Designing a minibinder against a Flavobterium endonuclease

An arginine stands out on one helix of our target, an endonuclease from Flavobacterium. The starting design, a 64-residue minibinder, meets it in two ways: glutamates pair with its charge, while aromatic rings lie against its long side chain. All the structures and binding effects described here are predicted by computation, and none has been measured.

Target: MKMENTNYIIYKAQNIITGECYIGATTKSIEERKQDHLQKANSGSSQKFHDAITTSGAGNFVWEQLDTASNPNELAEKETKYIYDFKAQEEGYNSDCGGGFQKLVYQYNENGILIETYNNLTEIKETLGIDKQRISSACLNSKMYDGFFWSYRQLEKIIPKTDFRLKAVNQYSLNQEFIENFKSASEASRKTGISKSCITKCCRNERKSSGGYIWNYL

Starting binder: QLPEDLISPGELERRFQAFRAATNARREERYRRLGLSGSARYPPSEEGQYELFLYILRRRHRRQ

That arginine is target R190. The binder's two helices and their connecting loop also reach a strand around target I115 and a hydrophobic patch around target L128. Each candidate is built from, and compared with, the best design so far, called the reference. Its substitutions carry forward only if it ranks higher.

What does L34E+L52V+R62Q do to the starting binder?

Result: Predicted binding is reduced. In the reference, binder L52 rests against target I115 and E116, and the backbone of binder L34 hydrogen-bonds to target Y8. A shorter valine or the added negative charge could be responsible, but the candidate has no reliable placement to inspect.

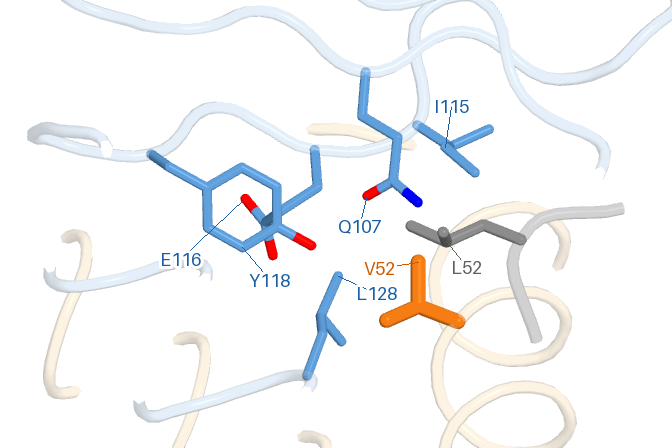
L52V near target I115, E116 and L128, with the old side chain in gray, the new one in orange and target residues in blue. Each close-up shows one of several predicted models, with close polar atoms joined by dashes; the text counts only contacts that most of the models share.

How does R30H+L36V+R63S fare?

Result: It ranks lower. Binder R30 hydrogen-bonds to target T117 and N119 and forms a salt bridge with target E123. Histidine, shorter and mostly uncharged, retains only packing against target N119. That loss is a plausible cause, since the other replaced residues only graze the target.

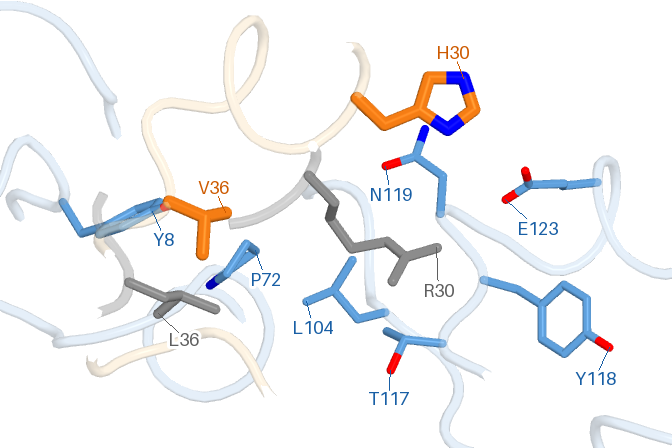
R30H+L36V with target Y8, T117, N119 and E123.

What happens with E13Y+Y50D+R59Y?

Result: It is predicted to be strongly deleterious. The substitutions remove the salt bridges from binder E13 to target R190 and from binder R59 to target D146, along with the binder Y50 ring beside target R190. Any of these could matter, and the new binding arrangement is uncertain.

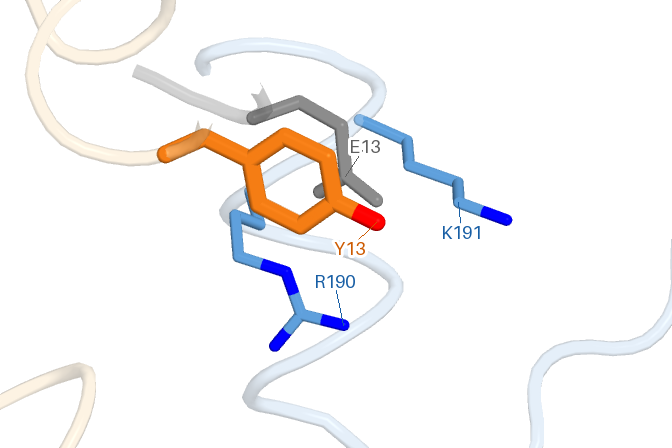
E13Y beside target R190 and K191, with the candidate overlaid on the reference pose.

Where does L34A+E51Q rank?

Result: It comes out behind in the prediction. Binder Q51 keeps the hydrogen bond to target N109 but, being neutral, gives up glutamate's salt bridge to target R165. Binder A34 trades a backbone bond to target Y8 for contact with target L104, and the binder shifts. The missing charge may contribute.

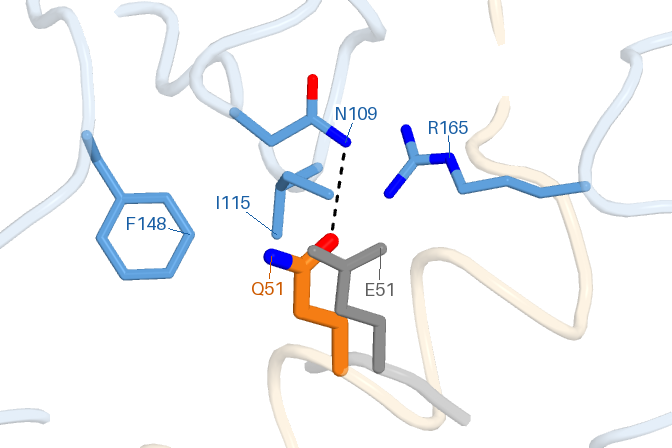
E51Q among target N109, I115, F148 and R165.

What is the effect of L12F+R33Q+R60P?

Result: Predicted binding is reduced. Binder F12 gains packing against target R190, and the replaced arginines had only glancing contacts. However, binder R30 loses its hydrogen bond to target N119. Proline, which lacks a backbone NH, may also disturb the end of the second helix.

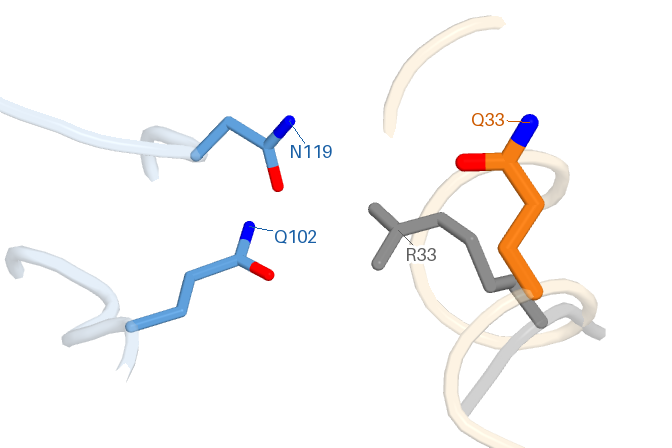
R33Q near target Q102 and N119.

How does L36N+E51Y compare?

Result: It ranks lower. Binder Y51 leans on target F148 but lacks glutamate's links to target N109 and R165, while binder N36 finds no lasting partner. The binder also moves. Aromatic packing seems a poor exchange for those polar contacts, though it is not tested alone.

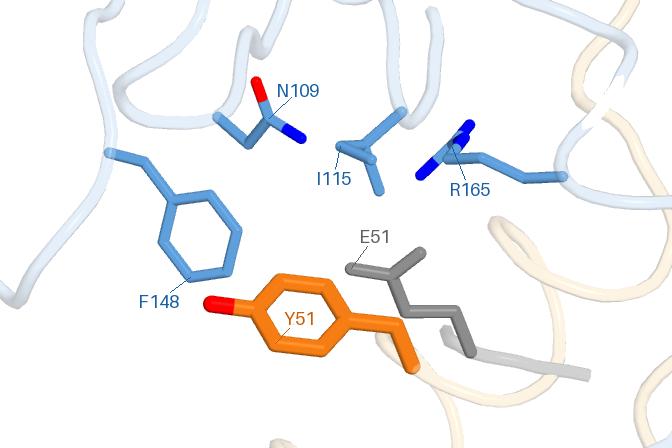
E51Y with target N109, I115, F148 and R165.

What about R33L+E51I+R62E?

Result: It falls far behind in the prediction. Binder R33 and R62 only skim the target in the reference, so suspicion falls on position 51, where isoleucine cannot pair with target R165. With no dependable model of the complex, this remains an inference.

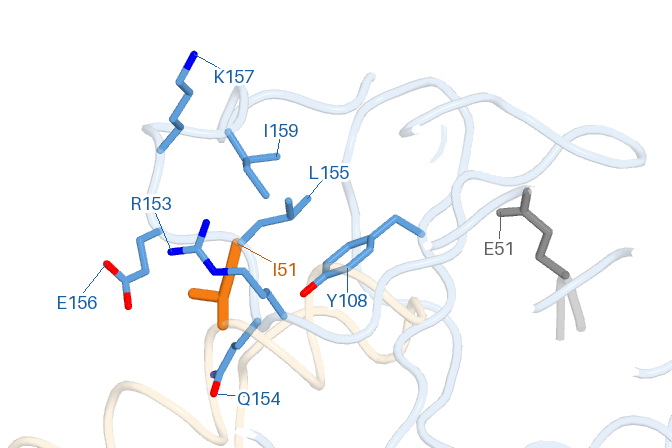
E51I, with the candidate overlaid on the reference pose, alongside target Y108, R153, Q154 and E156.

How does L34F+R60S+R63W turn out?

Result: It is predicted to be deleterious. Binder F34 settles against target L104, but the pose changes and binder E51 leaves target I115. Positions 60 and 63 of the binder lose their positive charges and faint contacts. These effects cannot be separated here.

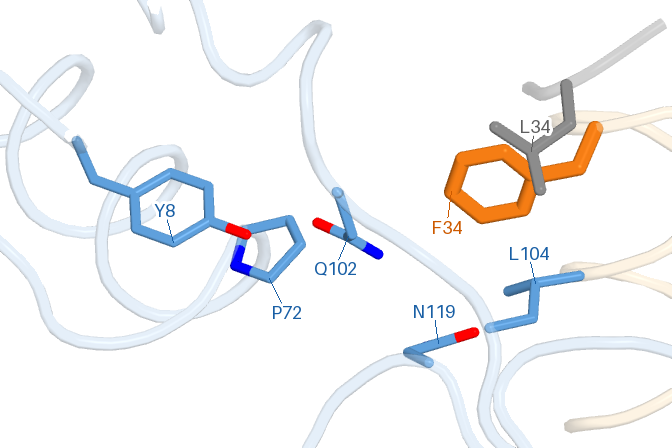
L34F among target Y8, P72, Q102 and L104.

What does F16L+A40Y do?

Result: Predicted binding is essentially unchanged. Binder Y40 reaches from the loop to target M3 and Q154. Meanwhile, in a shifted pose, target R190 loses the ring of binder F16 and its salt bridges to binder E13 and E46. Gains and losses may cancel, and the reference stays.

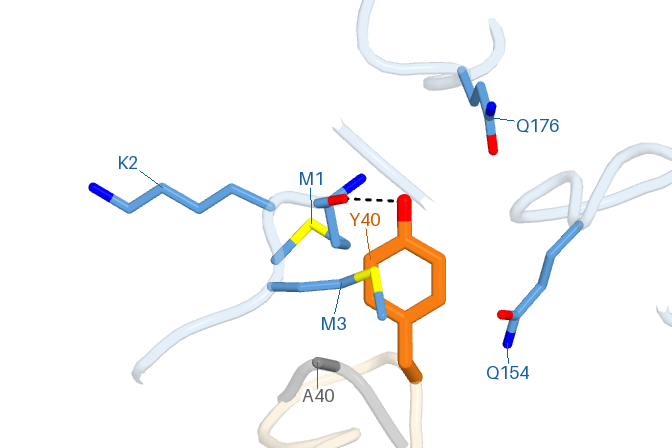
A40Y near target M1, K2, M3 and Q154.

Where does R27I+L34K land?

Result: It ranks lower. Isoleucine cannot reproduce the salt bridge from binder R27 to target E116, and lysine brings a charge near the nonpolar target residues P72 and L104. Both are plausible costs, but the candidate's position on the target is unresolved.

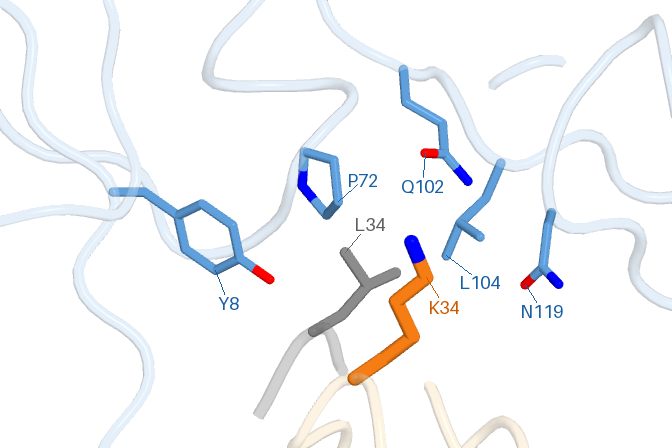
L34K with target Y8, P72, Q102 and L104.

What follows from R30A+Y55V?

Result: Predicted binding is reduced. Alanine removes the polar network joining binder R30 to target T117, N119 and E123. Binder V55 still touches target F148, but loses tyrosine's packing against target L128 and its hydrogen bond to target D146. Both replacements are probably too short and nonpolar for these sites.

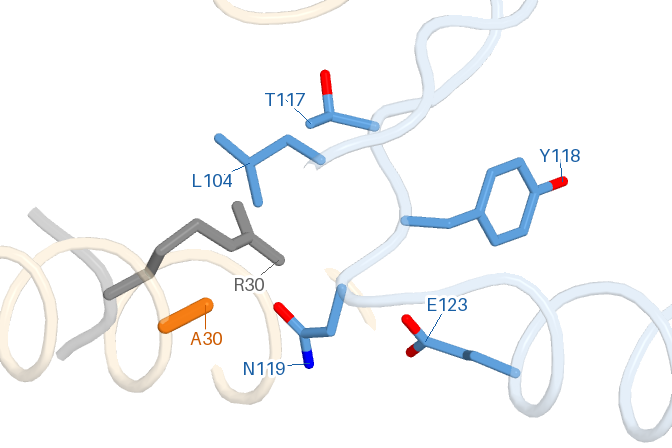
R30A facing target T117, Y118, N119 and E123.

How does E51Q+L52R fare?

Result: Predicted binding is sharply reduced. No trustworthy pose emerges, but chemistry suggests a reason: the binder loses its acidic partner for target R165, while a long, charged side chain replaces the leucine covering hydrophobic target I115.

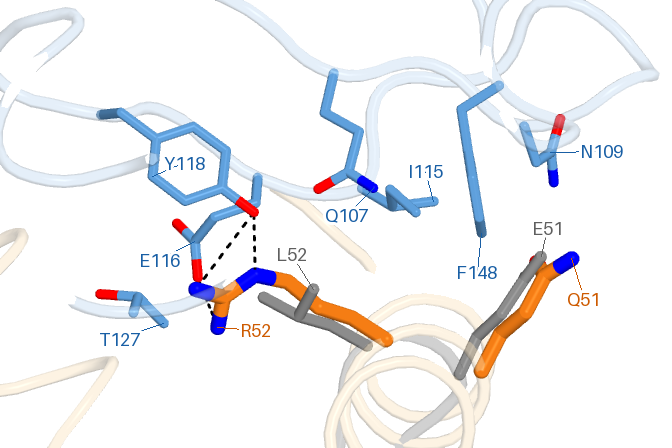
E51Q+L52R near target Q107, N109, I115 and E116.

What happens with L34F+G48A?

Result: It is predicted to be beneficial and becomes the reference. Binder F34 packs against target L104 in place of the backbone bond to target Y8. Binder A48 lightly brushes target I113, L114 and I115, and binder R30 gains a salt bridge to target E116. Alanine favors helices more than glycine does, so it may steady the second helix. L34F also appeared in a lower-ranking candidate, so the accompanying substitutions matter, and neither change can take sole credit.

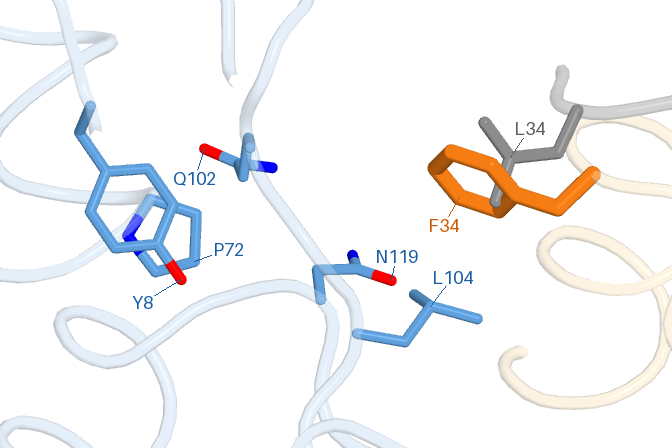
L34F beside target P72, Q102, L104 and N119.

How does E47M+L52V compare with this reference?

Result: It comes out behind in the prediction. Methionine gives up the hydrogen bonds from binder E47 to target S184 and S186, and the binder shifts. Binder V52 still meets target I115 and E116, which makes the polar loss the likelier explanation.

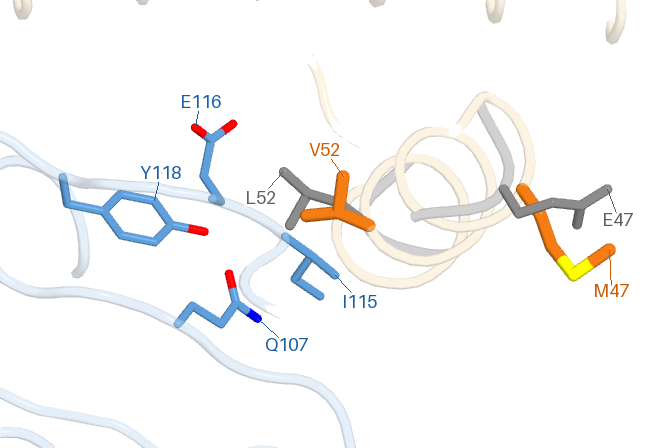
E47M+L52V with target Q107, I115, E116 and Y118, the reference binder overlaid on the new pose.

What is the effect of A40Q+S45T+E47D?

Result: It is predicted to be neutral and is not kept. Binder D47 holds the hydrogen bond to target S186 and pairs with target K196, suggesting that a shorter acid can serve here. In the adjusted pose, binder Q40 bonds to target Q154, as the alanine backbone did, and binder T45 stays out of steady contact.

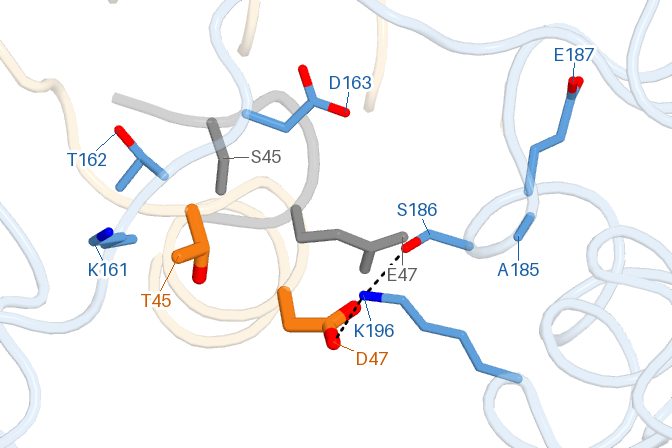
S45T+E47D near target D163, S186, E187 and K196.

Where does R33A+Y42A+P43E rank?

Result: It ranks far higher and becomes the reference. Direct contacts do little to explain this. Binder R33 only grazed target N119, and binder Y42 and P43 had no stable contacts in the previous reference. Binder A42 and E43 merely brush target L114. Elsewhere, binder R30 and Y31 gain hydrogen bonds to target T117, and binder R30 now lies against target L104. Perhaps the altered loop lets the first helix seat better, but no substitution is isolated.

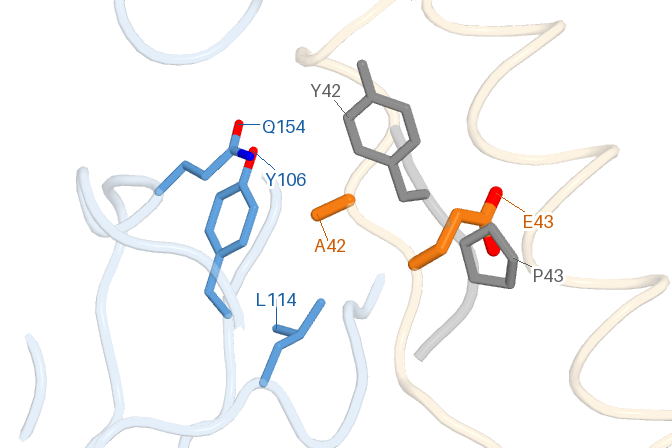
Y42A+P43E with target Y106, L114 and Q154, the previous reference overlaid on the new pose.

What does L36A+L52F+R59H do?

Result: It is predicted to be strongly deleterious. Binder H59 loses arginine's salt bridge to target D146 and its hydrogen bond to the backbone of target L128, while binder A36 no longer reaches target Y8. Binder F52 touches target Q107, I115 and L128, but binder A48, E51 and Y55 lose packing on that surface, hinting that the ring crowds its neighbors.

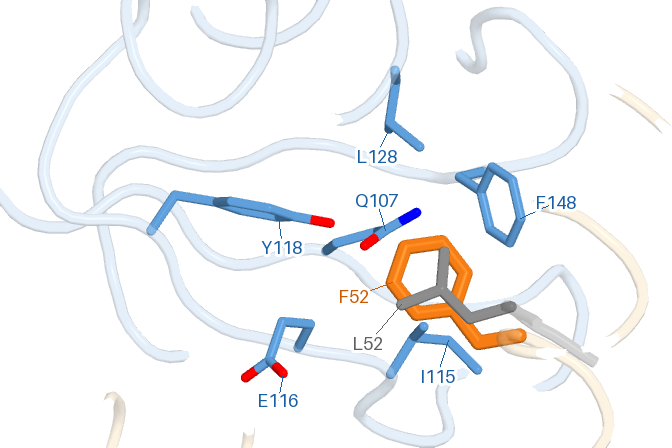
L52F among target Q107, I115, L128 and F148.

How does R27N+E46Q+E47S turn out?

Result: Predicted binding is reduced. Binder R27, E46 and E47 form salt bridges with target E116, R190 and K196, respectively, and their neutral replacements make little or no contact. Relieving the repulsion between binder E46 and target E187 apparently does not compensate.

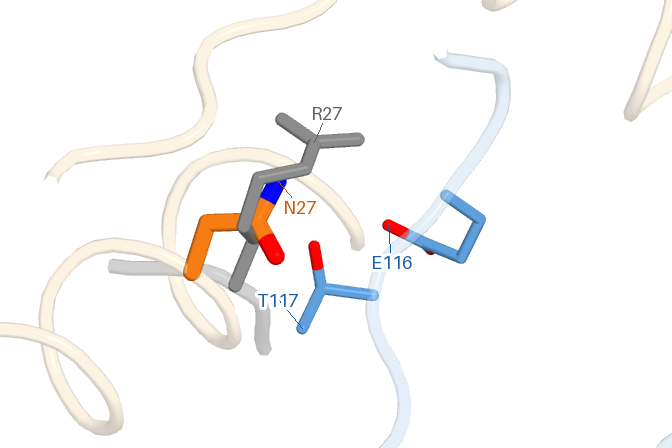
R27N beside target E116 and T117.

The best design overall carries R33A+L34F+Y42A+P43E+G48A. It ranks far higher than the start, and its interface is predicted with confidence.

Final binder: QLPEDLISPGELERRFQAFRAATNARREERYRAFGLSGSARAEPSEEAQYELFLYILRRRHRRQ

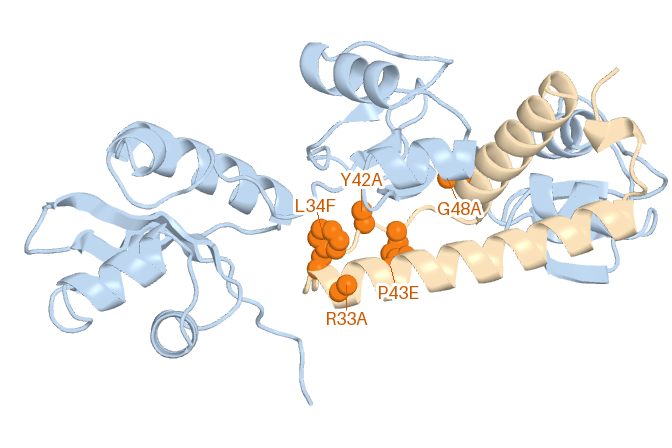
The final complex, with the target in pale blue, the binder in pale orange and side chains that differ from the start as orange spheres.

For this target, the predictions favor matched charges around a hydrophobic center. They favor arginines at binder positions 27, 30 and 59, facing target E116, E123 and D146, with glutamate at 51 for target N109 and R165, and an acid at 47 for target S186 and K196. Binder L52, Y55 and I56 cover the nonpolar surface of target I115, L128 and F148. Binder E13, F16, E46 and Y50 surround target R190, although one candidate trades much of that cluster for loop contacts at no clear predicted cost.

The predicted gains come from combinations that leave these residues in place: phenylalanine at binder position 34 with alanine at 48, then alanines at 33 and 42 with glutamate at 43. Because substitutions always come in groups, advice on single positions is an inference. With that caution, the predictions argue against neutralizing binder E51, shortening the salt-bridging arginines, or replacing binder L52 with a charged or bulkier side chain.